# Reading a minibinder's interface with a glycoside hydrolase family 13 domain protein

The target is a glycoside hydrolase family 13 domain protein from Verrucomicrobiota, possibly one domain of a longer chain.

Target sequence: MAKQTEIPKKQAFRFTDPSAQSVQLVGDFTEWQKQAIPMHKGTGGVWTASVDLKPGMHHYLFIVDGEWCDDPECTLRVPNAYGGQNMVRKVV

The starting binder, an 87-residue helical minibinder: SIKENFVKKFKIFKKLYKELKKKAGGDKEAKEKIKEFEHFASHFSGAKNEEELAEIFEKLSLEDQAPASYVVNKFVREAKKLLKKLN

Predicted starting complex, target first:
């Protein structure tokens, strides 16, 4: 019971782009581009990936056909040093 | 490579940024965005050419390379939008 907060939890990520030929999930949990996670294109051009993440705040972005992109559906964002915002996934 | 893509985008960004500075006049939105562009560009101000720019970028941690890559794309898009508005 007391150790539940450290157990990784399955997190689904989603990106919708019917015209994209590749989408990768990147974040602090992938060492950014070093271990990028390829997403799988499904019905309606909805790309998905699942990854186990510990409780806490995780910063992420997408790489779409080689272009770094934000997540348009993400509402939790924090400023970065370069004048933009990082996407945040809160895992509880 | 991510380095080569960044250098390509940064070159485009710098061109658009210089054009925006010339056309901004008194436009408040453009003036505010120019300040953001200057702050971003300052991270790479030591580069005298594309080779030095690539070296600066490659020495960044991965945690810095990622937001820099995202922001350069975002700022190119924003600069293009502002320049169209100011025509």
């Amino acid at each position: 019971m007391a150790k539940q907060t450290e157990i990784p939890k399955k997190q689904a990520f989603r990106f919708t782009d019917p015209s994209a030929q590749s989408v990768q999930l990147v974040g602090d949990f992938t060492e950014w581009q070093k271990q990028a996670i390829p997403m799988h294109k499904g019905t309606g051009g909805v790309w998905t990936a699942s990854v186990d993440l510990k409780p806490g705040m995780h910063h992420y972005l997408f790489i779409v056909d080689g272009e770094w992109c934000d997540d348009p559906e993400c509402t939790l964002r924090v400023p970065n040093a370069y004048g933009g915002q990082n996407m945040v996934r809160k895992v509880v | 490579s991510i380095k080569e893509n960044f250098v390509k985008k940064f070159k485009i960004f710098k061109k658009l940024y210089k054009e925006l500075k010339k056309k901004a006049g008194g436009d408040k939105e453009a003036k505010e965005k120019i300040k953001e562009f200057e702050h971003f560009a300052s991270h790479f101000s030591g580069a005298k050419n594309e080779e030095e720019l690539a070296e600066i970028f490659e020495k960044l941690s991965l945690e810095d390379q990622a937001p820099a890559s995202y922001v350069v794309n975002k700022f190119v898009r924003e600069a293009k939008k502002l320049l169209k508005k100011l025509n």

The target's site combines strands, which carry Leu61, Glu67, Trp68, Asn80 and Asn86, with loops bearing Trp32, Asp70 and Tyr82. The binder meets it mainly through helices 2 and 4.

Every structure and effect here comes from a computational prediction, with nothing measured. Each design mutates the template, meaning the best binder so far.

## 1. A66L

Is the A66L design worse at binding the target than the template?

Yes, it is predicted to be far worse, and the template stays. Binder Ala66, on helix 4, nestles against target Trp32 and Trp68. With leucine the complex cannot be modelled reliably, which suggests there is little room beside these rings.

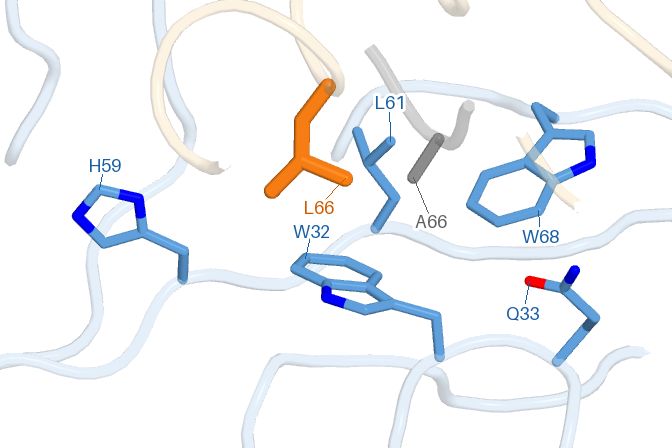
A66L beside target Trp32 and Trp68, with the old side chain gray, the new one orange and target residues blue. These views use one predicted model apiece and draw its polar contacts as dashes; the discussion ignores those that don't recur across predictions.

## 2. P67Q

Would the P67Q design bind less well than the template?

No, it is expected to bind better, and it becomes the template. Binder Pro67, on helix 4, rests against target Asn80 and Tyr82. Glutamine keeps the Tyr82 contact and hydrogen-bonds to target Asn80 and Asn86, while binder Glu63 gains contact with target Trp32. An amide probably suits these asparagines because it offers bonds that proline's ring cannot.

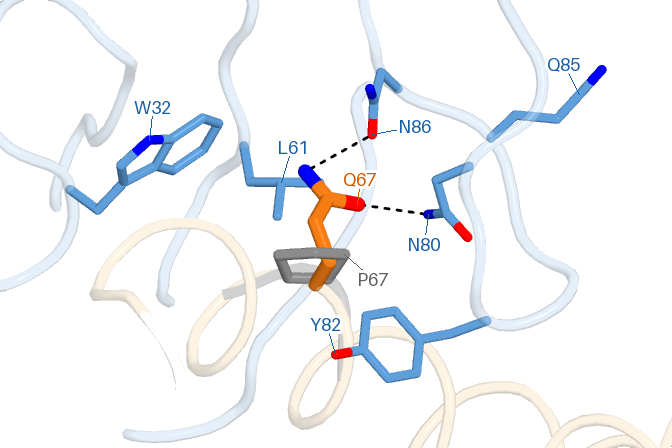
P67Q with target Asn80, Tyr82 and Asn86.

## 3. K9P and F75Y

Is K9P with F75Y enhancing, neutral or detrimental to affinity?

Detrimental, by prediction, so neither is kept. On helix 4, binder Tyr75 hydrogen-bonds to the backbone of target Gly83, which phenylalanine only touches. On helix 1, Pro9 forfeits lysine's salt bridge to target Glu67, although binder Arg77 forms one instead. Binder Ile2 also leaves target Gln33 and Trp68. Proline may distort helix 1, but neither mutation is tested alone.

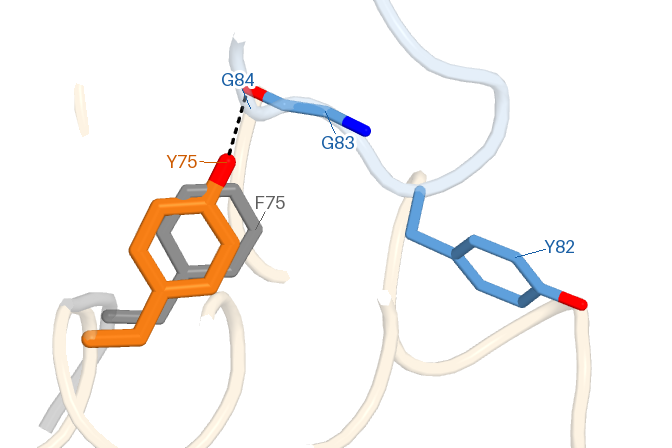
F75Y near target Tyr82, Gly83 and Gly84.

## 4. L62N and Y70K

What do L62N and Y70K do to affinity?

They lower predicted affinity sharply and are dropped. On helix 4, binder Tyr70 lies across target Leu61, Trp68, Cys69 and Asp70, hydrogen-bonding to the last. Lysine forms a salt bridge with Asp70 and bonds to the target's Gln85 backbone, but loses Cys69. Binder Asn62 trades packing against target Glu31 for a backbone hydrogen bond.

Further along, binder Asn73 loses its bond to target Trp68, and binder Phe75 leaves target Gly83. The pair may unsettle the helix despite its new polar contacts.

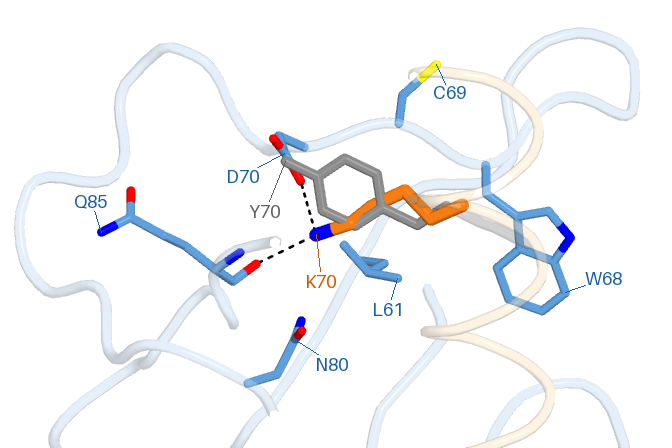
Y70K among target Leu61, Trp68, Asp70 and Gln85.

## 5. L62V

What is L62V likely to do to binding?

Likely nothing, according to the prediction, and the template stands. Binder Leu62, on helix 4, touches target Glu31, Trp32 and Lys34. The shorter valine reaches only the latter two, and binder His43 stops packing against target Ala81. Both lost contacts seem dispensable.

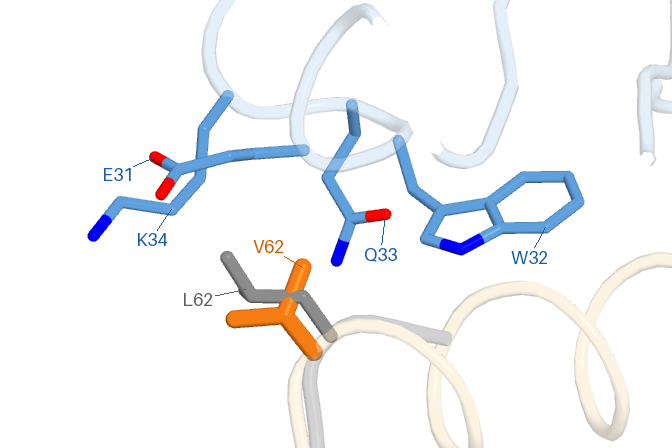
L62V beside target Glu31, Trp32 and Lys34.

## 6. H39N and V71T

Suppose H39N and V71T are introduced. What happens to binding?

Little change is expected, and neither is retained. On helix 2, binder His39 hydrogen-bonds to the backbone of target Ala81, whereas asparagine only grazes that loop. On helix 4, Thr71 preserves valine's contact with target Tyr82 and adds a hydrogen bond to target Asn80. The changes may cancel, or both may be minor.

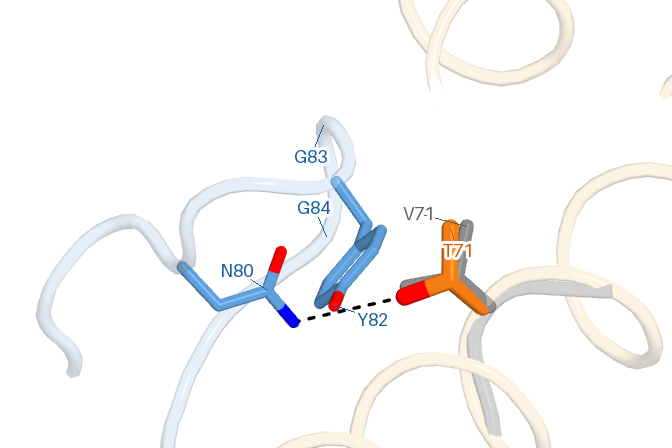
V71T with target Asn80 and Tyr82.

## 7. F40L and N73H

Is the design with F40L and N73H a worse binder than the template?

No, it is predicted to be better, and both mutations enter the template. On helix 2, Leu40 touches target Tyr82 as phenylalanine does. On helix 4, His73 keeps asparagine's hydrogen bonds to target Glu67 and the Trp68 backbone, and also packs against both residues. Binder Arg77 gains a salt bridge to that glutamate and a bond to the same backbone, while binder Leu62 leaves target Glu31. Fuller coverage of the strand may help, though the credit belongs to the pair.

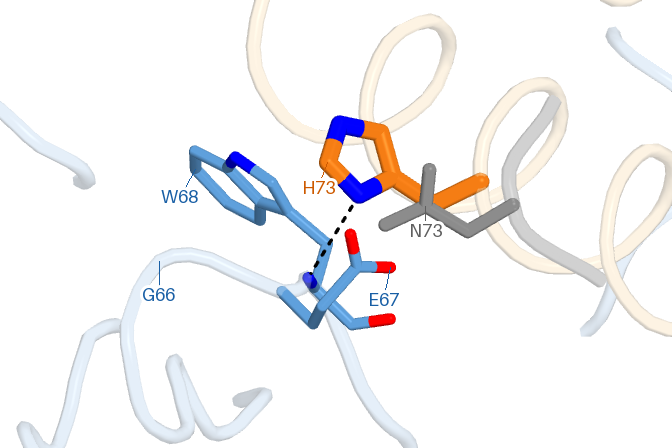
N73H against target Glu67 and Trp68.

## 8. N5A and K22E

Would N5A with K22E bind less well than the template?

No, about as well in the prediction, so the template is unchanged. Both lie on helix 1. Binder Asn5 merely brushes target Gly66, and alanine makes no lasting contact. Position 22 makes none with either charge, so there seems little to gain or lose.

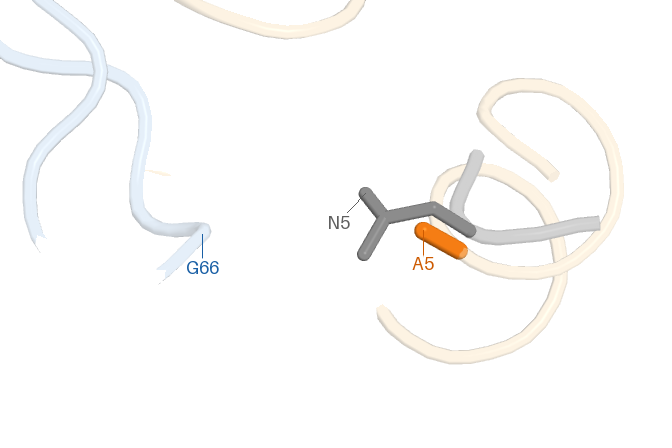
N5A near target Gly66.

## 9. L40V and H73Y

How would you classify L40V with H73Y: enhancing, neutral or detrimental?

Neutral for computed affinity, and neither is adopted. Binder Val40 scarcely reaches target Tyr82, which leucine contacts. Binder Tyr73 still covers target Glu67 and Trp68 but lacks histidine's hydrogen bonds, and binder Leu62 regains target Glu31. Packing by a larger ring may make up for those bonds.

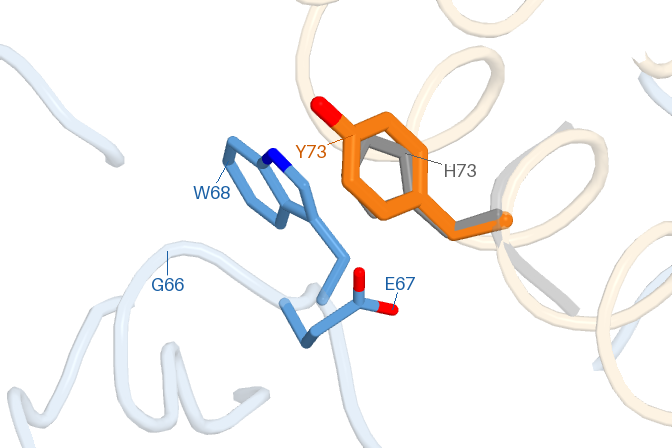
H73Y alongside target Glu67 and Trp68.

## 10. Q67L and H73N

How does affinity respond to Q67L and H73N?

It is predicted to fall, so the template stays. Binder Leu67 touches target Asn80, Tyr82 and Asn86 but cannot make glutamine's hydrogen bond to Asn86. Binder Asn73 retains histidine's hydrogen bonds without its packing, and binder Arg77 loses its links to target Glu67 and Trp68. Given design 2, removing the amide at 67 plausibly contributes.

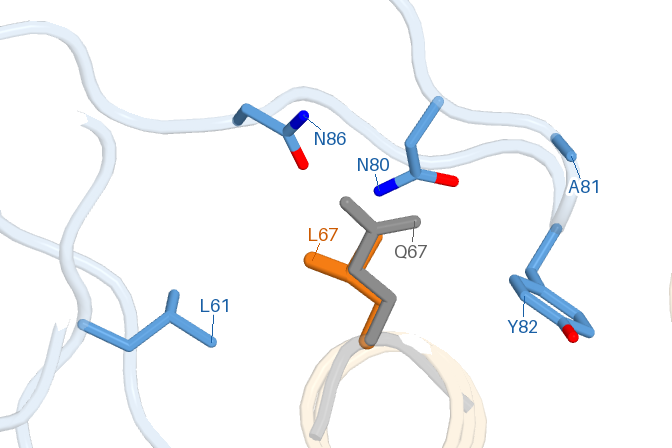
Q67L among target Asn80, Tyr82 and Asn86.

## 11. H43L and H73N

What are H43L and H73N likely to do to binding?

Very little, as modelled, and neither carries forward. On helix 2, Leu43 keeps histidine's contact with target Tyr82 but loses its packing and backbone bond with target Ala81. Binder Asn73 again keeps only the hydrogen bonds.

Binder Leu40 and Phe44 leave target Tyr82, and binder Tyr70 loses its bond to target Asp70. New contacts may compensate: binder Leu62 reaches target Glu31 and Trp32, and binder Glu63 bonds to target His59.

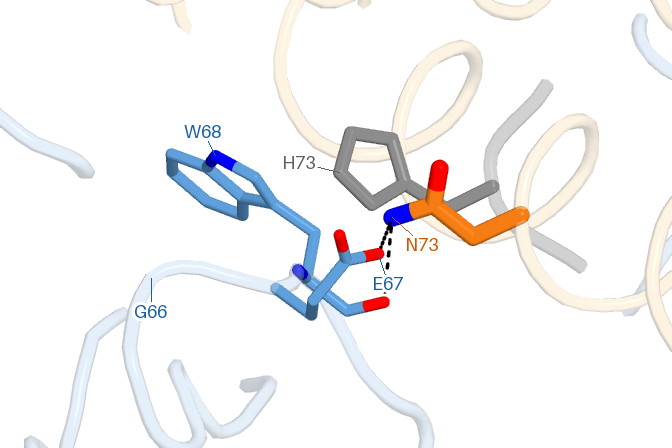
H73N next to target Glu67 and Trp68.

## 12. K9M and Y70M

Suppose the binder takes on K9M and Y70M. What becomes of its binding?

It is expected to stay about the same, and the template remains. Binder Met9 loses the salt bridge to target Glu67, and binder His73 loses its bond to that residue. Binder Met70 preserves tyrosine's packing against target Leu61, Trp68 and Cys69 but gives up target Asp70, which pairs with binder Lys74 instead. Alongside design 4, this suggests that hydrophobic bulk at 70 matters more than a polar link.

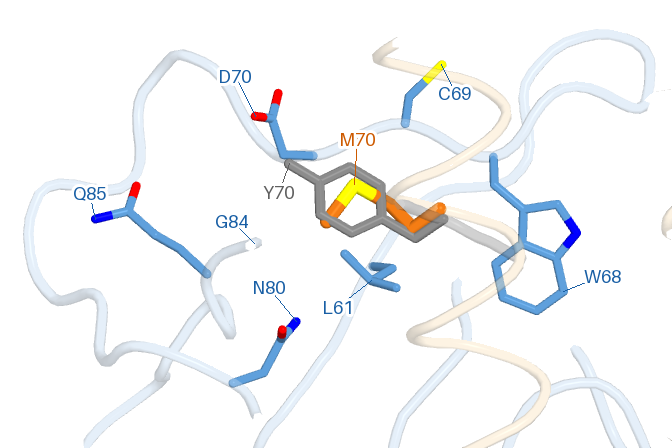
Y70M with target Leu61, Trp68, Cys69 and Asp70.

## 13. F44G

Is the F44G design worse at binding than the template?

Yes, it is predicted to be worse and is dropped. Binder Phe44, on helix 2, leans against target Tyr82. Glycine has no side chain to do so, and binder Leu40 loses that tyrosine too. Since designs 11 and 12 shed the Phe44 contact without penalty, glycine may also loosen the helix or the binder's own packing.

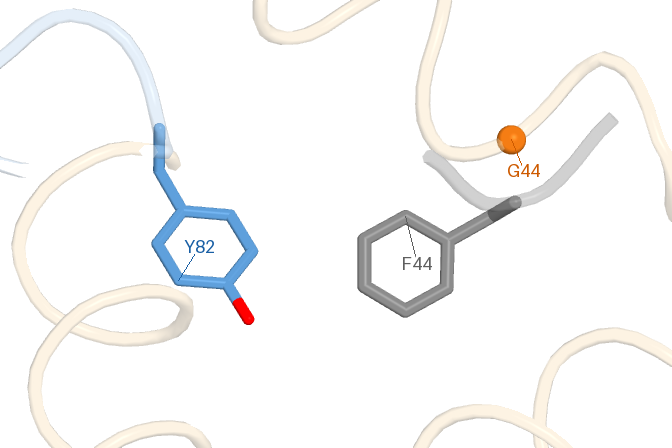
F44G beside target Tyr82.

## 14. K33A

Would the K33A design bind less well than the template?

No, its computed binding is equivalent, and the template holds. Neither lysine nor alanine at this helix 2 position has a persistent target contact, which probably explains the tolerance.

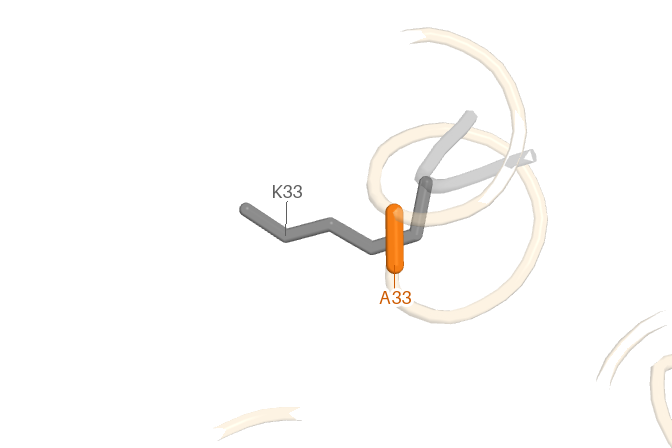
K33A, with no target residue near enough to draw.

## 15. H39T and L62P

Are H39T and L62P together enhancing, neutral or detrimental?

Neutral for predicted affinity, so they are set aside. Binder Thr39 touches target Gly83 in place of histidine's contacts with target Ala81 and Tyr82, and binder Phe44 also leaves that tyrosine. Binder Pro62 maintains leucine's contact with target Lys34. Proline may fit because it sits early in helix 4, where its missing backbone NH matters less.

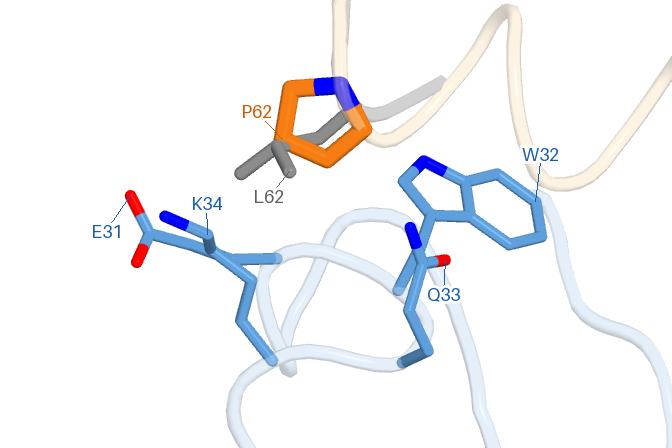
L62P near target Glu31, Trp32 and Lys34.

## 16. L62Q and A66L

What do L62Q and A66L do to affinity?

They lower predicted affinity greatly, and neither is kept. In the template, Leu62 touches target Lys34, and Ala66 meets target Trp32 and Trp68. The mutant has no dependable placement, so its contacts cannot explain the result. A66L alone has a similarly large effect in design 1, making crowding at the tryptophans the likelier cause.

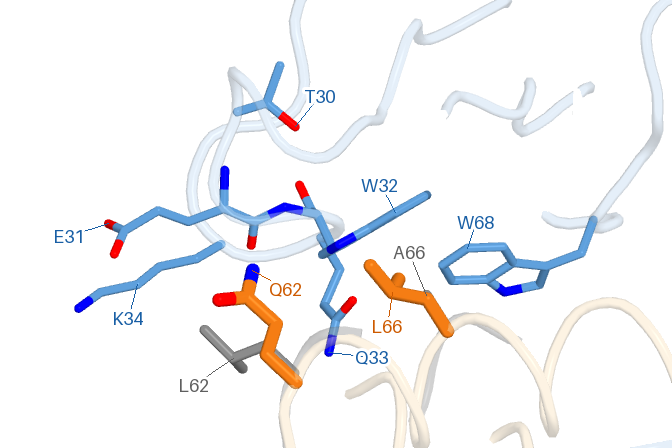
A66L and L62Q laid onto the template's pose, near target Trp32, Lys34 and Trp68.

## What this target wants from a binder

The best overall is design 7, which carries F40L, P67Q and N73H and is predicted to bind far better than the start, with a confidently modelled interface.

Final sequence: SIKENFVKKFKIFKKLYKELKKKAGGDKEAKEKIKEFEHLASHFSGAKNEEELAEIFEKLSLEDQAQASYVVHKFVREAKKLLKKLN

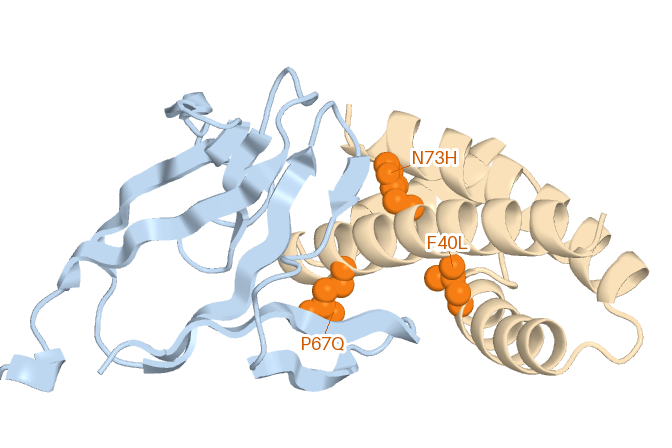
The final complex, with the target pale blue, the binder pale orange and side chains that differ from the start as orange spheres.

The predictions favor an interface carried by binder helix 4. They prefer small alanine at 66 against target Trp32 and Trp68, and a hydrogen-bonding amide at 67 facing target Asn80 and Asn86. At 70 they favor uncharged bulk, tyrosine or methionine, over target Leu61 and Trp68. Binder His73, whose gain comes jointly with Leu40, joins Arg77 along target Glu67 and Trp68, though tyrosine or asparagine at 73 serves in some combinations.

On helix 2, binder Leu40, His43 and Phe44 gather around target Tyr82, and the predictions favor keeping bulk at 44. Binder positions 5, 22, 33, 39 and 62 appear tolerant. The clearest things to avoid are leucine at 66 and glycine at 44. Lysine at 70, leucine at 67 and the K9P/F75Y combination are also disfavored, on the evidence of paired mutations only.